# Minibinder edits against a SelB winged-helix domain protein

The target was a bacterial elongation factor SelB fourth winged-helix domain-containing protein.

Target sequence: MDTSPAPPTPLKPRQEAFYQRVRAVYREAGMTPPSVREASRIVGAPPDAIRAMLQVGIERGEIADAGEGVYFAVETLHALAEQLRSLPPPIKVAQVRDLTGSSRRYAAAALRWLREQGKLPSSMHDN

Starting binder: MPKITKEDIRRFKRAPDMGEKYKALAEYLKKNGVDFKDMTPKEILEFFNEVEDLIEELKKEEQ

In silico complex, binder last:
């Protein structure tokens, strides 16, 4: 019979639609993700409800917690990793900032997450 | 769970979208001395679901 994997955080349909709305805000923002307060204003929901949905996404592997209050859609970071494969290592924060048009803060956060996840070639000589 | 009034239920049900439902829930909890900021993300989700289940149970009792 059915052995399909259960979702890591099962949601009722209305909650699922709400989660997908929050996720879409992060997906559309790309490399300049909103803060929780900005997402709260965009979605029209209390900040703590946004945090709850971000936690759902983190548990599902769909939202990246890049630290220091920075969250990305995981697919944004995977697309970045694809772009970075065409660059000669070592890959530096400034290259990511310039490639994406984002800030140093977001570029550094994205690179850190990708390295921690093993999504980039090793750059052990990057000093 | 703190006592929930008919006004609280009506406000939650009348909210046009999930954002407004969460705002209504936050205000209900605050009236009862509980702030969303002091709850974990999991607690917030579970409480929302509990309120929806209660409303559904009340509808069945009215039938």
């Amino acid at each position: 019979m059915d052995t399909s994997p259960a979702p890591p955080t099962p949601l009722k349909p209305r909650q699922e639609a709400f989660y997908q709305r929050v996720r879409a805000v992060y997906r559309e923002a790309g490399m300049t993700p909103p803060s929780v307060r900005e997402a709260s204003r965009i979605v029209g929901a209390p900040p703590d409800a946004i945090r709850a949905m971000l936690q759902v996404g983190i548990e599902r592997g769909e939202i990246a917690d890049a630290g220091e209050g920075v969250y990305f859609a995981v697919e944004t970071l995977h697309a970045l990793a694809e772009q970075l494969r065409s660059l000669p290592p070592p890959i530096k924060v400034a290259q990511v900032r310039d490639l994406t048009g984002s800030s140093r803060r977001y570029a550094a956060a994205a690179l850190r997450w990708l390295r921690e996840q093993g999504k980039l070639p090793s750059s052990m000589h990057d000093n | 769970m703190p006592k929930i009034t008919k006004e609280d239920i009506r406000r939650f049900k009348r909210a046009p979208d999930m954002g407004e439902k969460y705002k209504a829930l936050a205000e209900y909890l605050k009236k009862n001395g509980v702030d969303f900021k002091d709850m974990t993300p999991k607690e917030i989700l579970e409480f929302f679901n509990e309120v929806e289940d209660l409303i559904e149970e009340l509808k069945k009792e009215e039938q």

Every structure and binding outcome here was predicted by computation, and none was measured.

## The polar edge of helix 3

The first mutant had glutamine in place of the binder's Asp53, which formed a salt bridge from helix 3 to target Lys12. It underperformed the starting design in silico and had no reliably predicted pose. Possibly the longer, neutral side chain gave up the charge pairing without supplying a substitute.

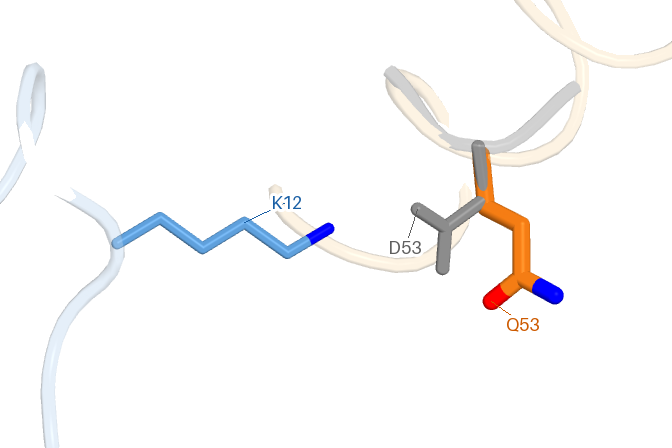
Glutamine (orange) in place of Asp53 (gray), with target Lys12 (blue). Throughout, dashed lines are the polar contacts of just the one model drawn; the discussion ignores those that don't recur across predictions.

## The nonpolar contacts of helices 2 and 3 and their loop

Next came phenylalanine in place of Lys23, a helix 2 residue lying against target Ala45 and Pro46. The calculation strongly disfavored it and could not place the binder with confidence. An aromatic ring is chemically reasonable beside those residues, so the contacts did not explain the result.

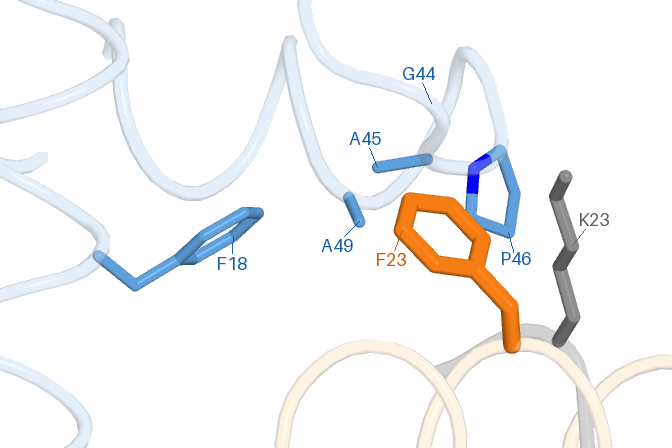
Phenylalanine in place of Lys23, laid onto the earlier pose near target Gly44, Ala45 and Pro46.

Alanine in place of Leu45 shortened a helix 3 side chain that rested on target Leu11 and Met53. This mutant underperformed by a wide margin in silico, and its pose was uncertain. A methyl group probably could not fill the hydrophobic space that leucine had occupied.

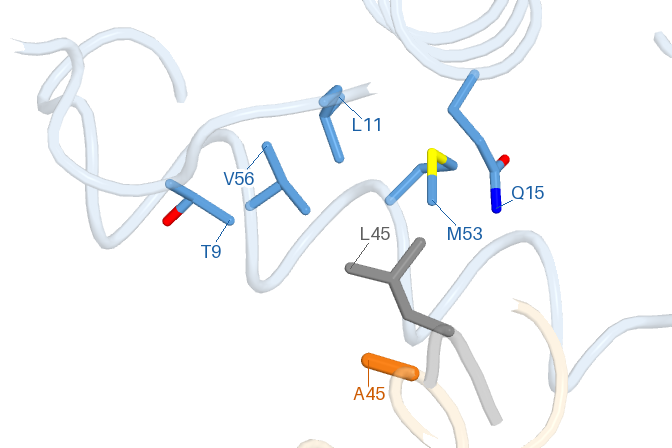
Alanine in place of Leu45, overlaid on the earlier pose with target Leu11, Met53 and Val56.

In the binder's loop, histidine in place of Phe36 changed the ring that met target Pro46 and Asp48. It was heavily disfavored by the calculation, leaving the starting design as the incumbent. No dependable complex emerged, perhaps because the polar imidazole was a poor substitute for a nonpolar surface.

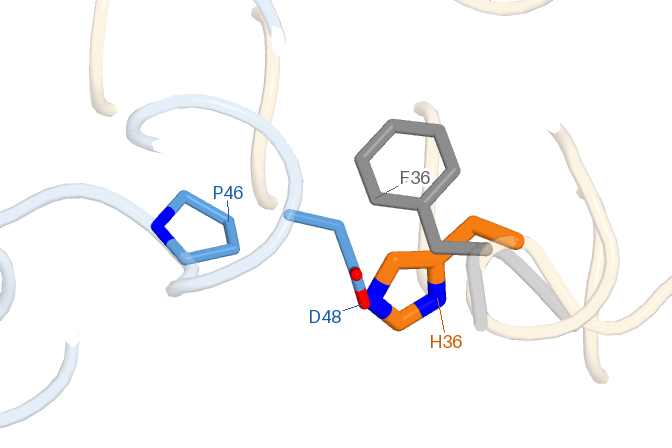
Histidine in place of Phe36, superimposed on the earlier pose beside target Pro46 and Asp48.

## Around target Lys12, Arg14 and Gln15

One mutant combined glutamine in place of Lys21, asparagine in place of Asp53 and glutamate in place of Lys60. Lys21 had sat near the like charge of target Arg14, Asp53 had paired with target Lys12, and Lys60 had no lasting target contact. The combination outperformed the start in silico and became the incumbent.

Gln21 only grazed target Arg14, Asn53 hydrogen-bonded to target Lys12, and Glu60 stayed off the interface. Binder Ile44 and Leu45 gained contact with target Ala52, and Leu45 also with target Val56, while binder Met18 and Tyr22 lost their hold on target Gln15. Relief of charge repulsion was a plausible cause, but no edit was tested alone.

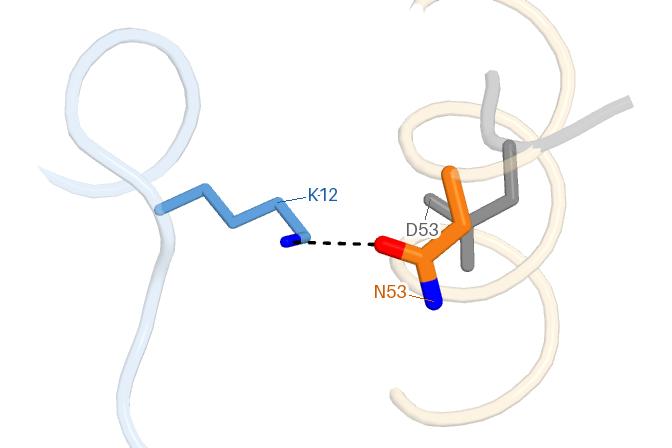
Asparagine in place of Asp53, shown with target Lys12.

Glutamine in place of Glu46 came together with threonine in place of Phe48, both on helix 3. Glu46 had no steady partner on the target, whereas Phe48 now leaned on target Ala49 and Met53. The calculation disfavored the pair. Gln46 remained unengaged, Thr48 hydrogen-bonded to target Gln15, and binder Lys23 lost contact with target Ala45. The new bond may not have repaid the lost aromatic packing, although the edits were not separated.

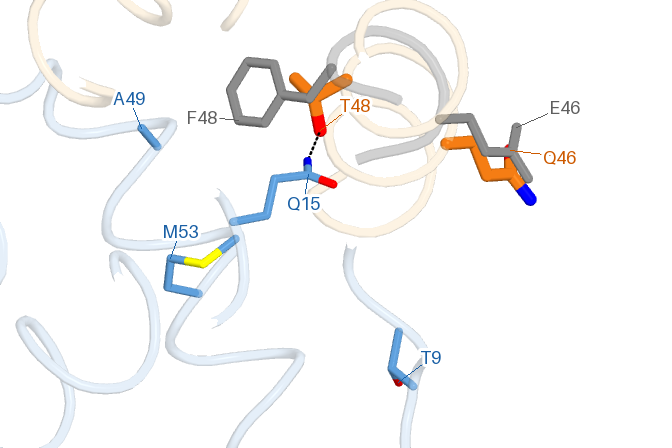
Threonine in place of Phe48 and glutamine in place of Glu46, with target Gln15, Ala49 and Met53.

## Helix 2 and the target's Gly44 to Pro46 loop

Phenylalanine in place of Lys23 was tried again on the new incumbent, where the lysine still touched target Ala45 and Pro46. This time the mutant outperformed in silico, and the edit was kept. The ring preserved those contacts and reached target Gly44, probably covering the loop more fully. The reversal showed that the edit's predicted value depended on the rest of the binder.

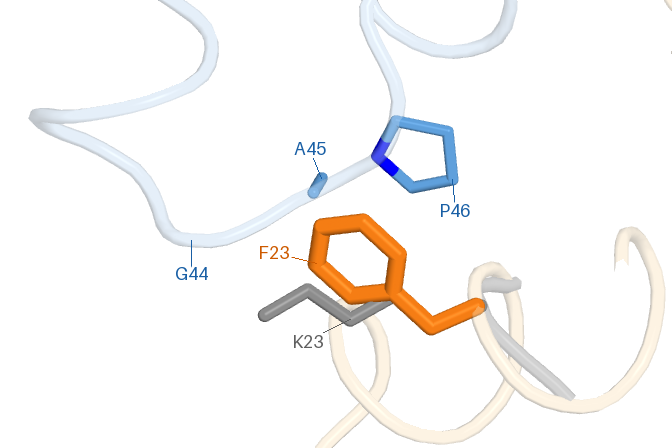
Phenylalanine in place of Lys23, beside target Gly44, Ala45 and Pro46.

The following mutant carried asparagine in place of Met18 and lysine in place of Phe23. Met18 had lain against target Arg14 and Phe18, and Phe23 against target Gly44 through Pro46. It underperformed the incumbent severely in silico, with no trustworthy pose. Restoring lysine alone would only have recreated the previous incumbent, which had a defined pose, so losing the nonpolar methionine likely did much of the damage.

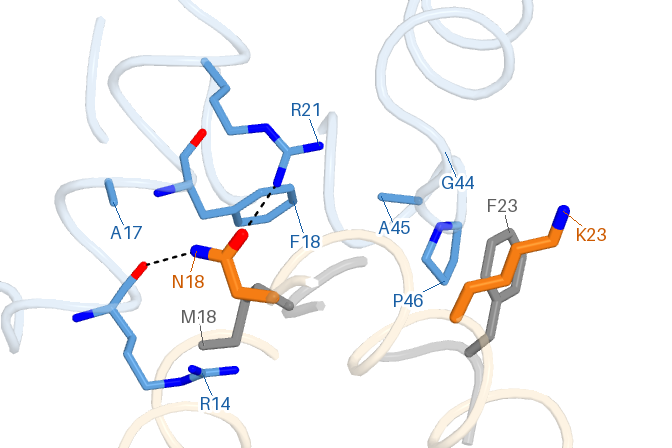
Asparagine in place of Met18 and lysine in place of Phe23, with target Arg14, Phe18 and Gly44 through Pro46.

## The helix 3 salt bridge and the binder's loop

Aspartate in place of Glu52 trimmed a helix 3 residue that contacted target Lys12 and formed a salt bridge with target Arg14. The mutant was disfavored by the calculation. Asp52 kept the lysine contact but lost the bridge, suggesting that the charge needed glutamate's extra methylene to reach its partner.

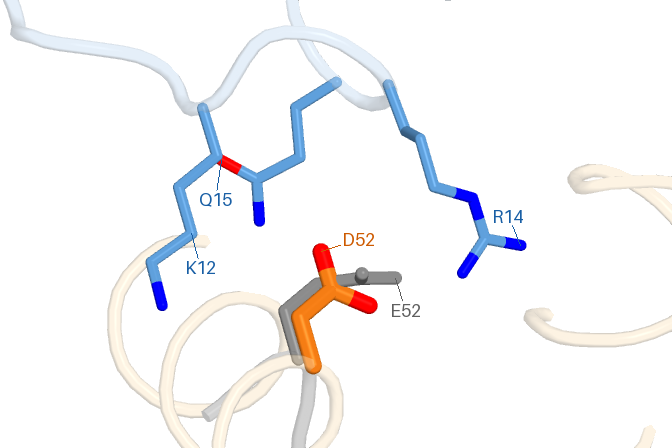
Aspartate in place of Glu52, with target Lys12, Arg14 and Gln15.

Histidine in place of Phe36 then returned, with the phenylalanine still set against target Pro46 and Asp48. Once more it greatly underperformed in silico and left the pose unresolved. The same result in two backgrounds strengthened the inference that a polar ring did not suit this spot.

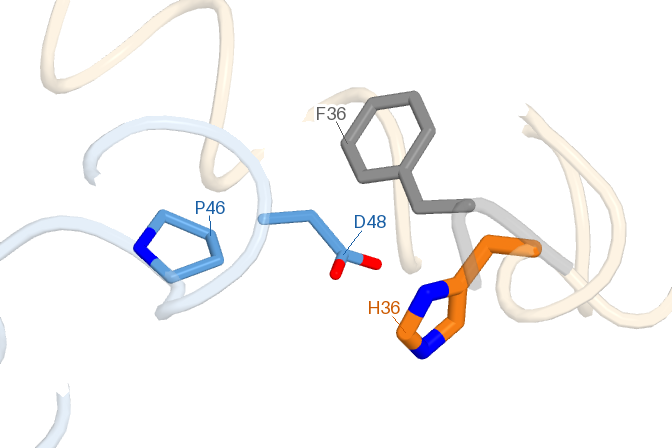
Histidine in place of Phe36, near target Pro46 and Asp48.

Methionine in place of Phe36 exchanged the same ring, next to target Pro46 and Asp48, for an unbranched chain. The calculation favored this mutant, and it became the incumbent. Met36 gave up target Pro46, stayed against target Asp48 and made a backbone hydrogen bond with target Arg51. Elsewhere, target Arg14 gained a backbone hydrogen bond with binder Ala15 and a hydrogen bond with binder Gln21, while binder Asp17 formed a salt bridge with target Arg21. A flexible but still nonpolar side chain may have let the binder settle differently.

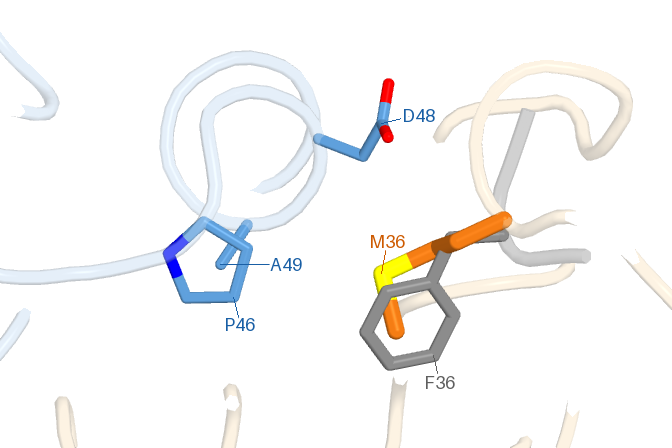
Methionine in place of Phe36, with target Pro46, Asp48 and Ala49.

## The start of helix 2 and target Phe18

Aspartate in place of Met18 put a charge where methionine had touched target Arg14 and Phe18. In silico, the mutant underperformed the incumbent by a large margin. Asp18 formed a salt bridge with target Arg21, but binder Asp17 lost its own bridge to that arginine, and binder Ala15 lost its bond to target Arg14. As with asparagine, a short polar side chain apparently could not replace methionine's packing.

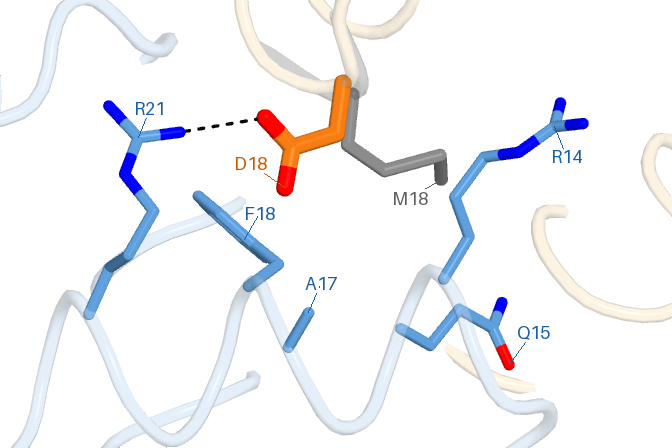
Aspartate in place of Met18, among target Arg14, Phe18 and Arg21.

Glutamate in place of Gly19 was paired with aspartate in place of Phe23. The glycine had lightly brushed target Phe18 and the target's Gly44 to Pro46 loop, which Phe23 covered. The calculation strongly disfavored the mutant and found no convincing arrangement. Crowding at position 19, loss of the ring, or charge against a nonpolar patch could each have been responsible.

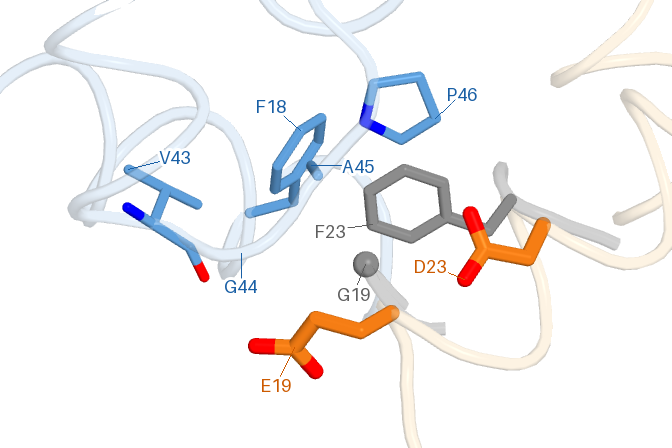
Glutamate in place of Gly19 and aspartate in place of Phe23, with target Phe18 and Val43 through Pro46.

Two binder loop positions changed next, with tyrosine in place of Asp17 and asparagine in place of Lys37. Asp17 had held the salt bridge to target Arg21, and Lys37 a backbone hydrogen bond with target Asp48. The mutant sharply underperformed in silico and could not be positioned reliably. Losing the charge pair or altering a loop's shape might have explained it, but neither edit could be blamed individually.

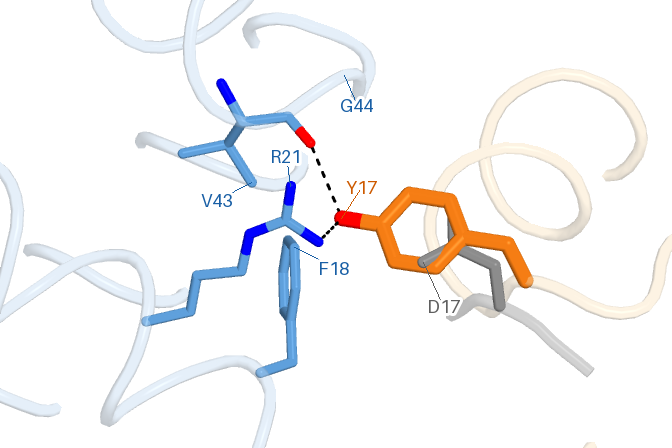
Tyrosine in place of Asp17, near target Phe18 and Arg21.

## Helix 3 across target Gln15 and Lys12

Threonine in place of Asn49 arrived with glutamate in place of Lys59. Asn49 had hydrogen-bonded to target Gln15, while Lys59 had no persistent target contact. This pair was favored by the calculation and carried forward. Thr49 kept the hydrogen bond, and Glu59 made no steady contact. The bonds from binder Ala15 and Gln21 to target Arg14 disappeared, as did the bridge from binder Asp17 to target Arg21, so the contacts did not account for the gain. A more negative binder may have suited the basic residues at this site.

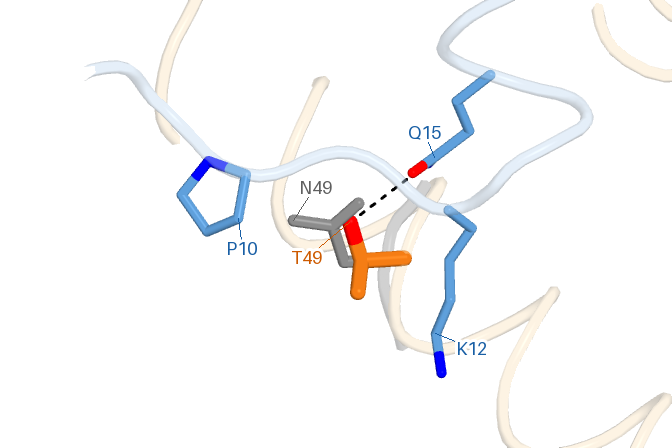
Threonine in place of Asn49, with target Pro10, Lys12 and Gln15.

Another mutant had tyrosine in place of Gln21, valine in place of Phe48 and proline in place of Glu56. Gln21 had skimmed target Arg14, Phe48 had rested on target Ala49, and Glu56 had formed a salt bridge with target Lys12. The calculation disfavored it heavily. Tyr21 still only skimmed the arginine, Val48 met target Gln15, and Pro56 had no stable contact. The lost bridge, the smaller side chain at 48 and proline's tendency to disrupt helices were all possible causes.

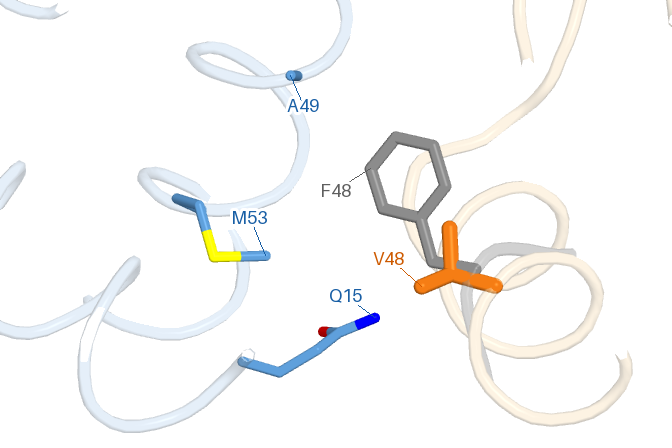
Valine in place of Phe48, with target Gln15, Ala49 and Met53.

## The whole interface

The best design was the incumbent carrying Gln21, Phe23, Met36, Thr49, Asn53, Glu59 and Glu60. It far outperformed the start in silico, and its interface was predicted with confidence.

Final binder: MPKITKEDIRRFKRAPDMGEQYFALAEYLKKNGVDMKDMTPKEILEFFTEVENLIEELEEEEQ

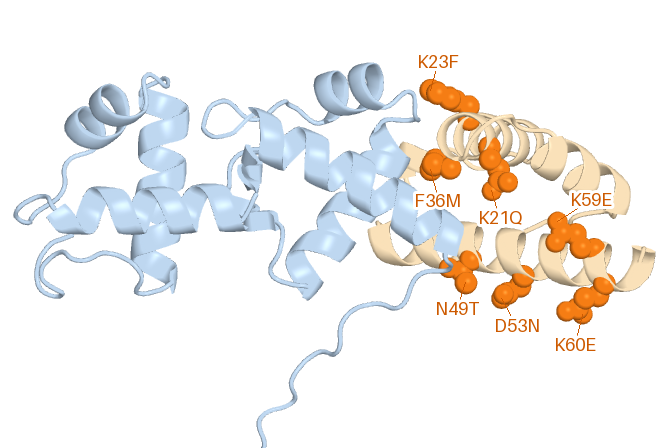
The final complex, with the target pale blue, the binder pale orange and side chains that differ from the start as orange spheres.

The predictions favored a nonpolar center. On helix 2, that meant Met18 and Tyr22 against target Phe18 and, in a suitable background, Phe23 over target Gly44 to Pro46. In the loop, methionine was preferred at 36, with backbone hydrogen bonds from binder Lys37 and Met39 to target Asp48 and Arg51, respectively. Helix 3 supplied bulky hydrophobic side chains, with Leu45 on target Leu11 and Phe48 on target Ala49. Binder Pro41 and Ile44 also made contact but, like Tyr22, were never varied.

Around target Lys12 and Arg14, the favored binder residues were acidic or neutral and polar: full-length Glu52, Glu56, Asn53 and Gln21, with Thr49 bonding to target Gln15. Of these, only Glu52 was supported by an isolated edit.

The predictions argued against short polar residues at binder position 18, histidine at 36, alanine at 45, aspartate at 52 and glutamine at 53. Acids at 19 and 23, smaller residues at 48, proline at 56, and tyrosine at 17 with asparagine at 37 were also disfavored, though tested only in combinations. Mutants that traded nonpolar packing for a new hydrogen bond or salt bridge did not improve predicted binding.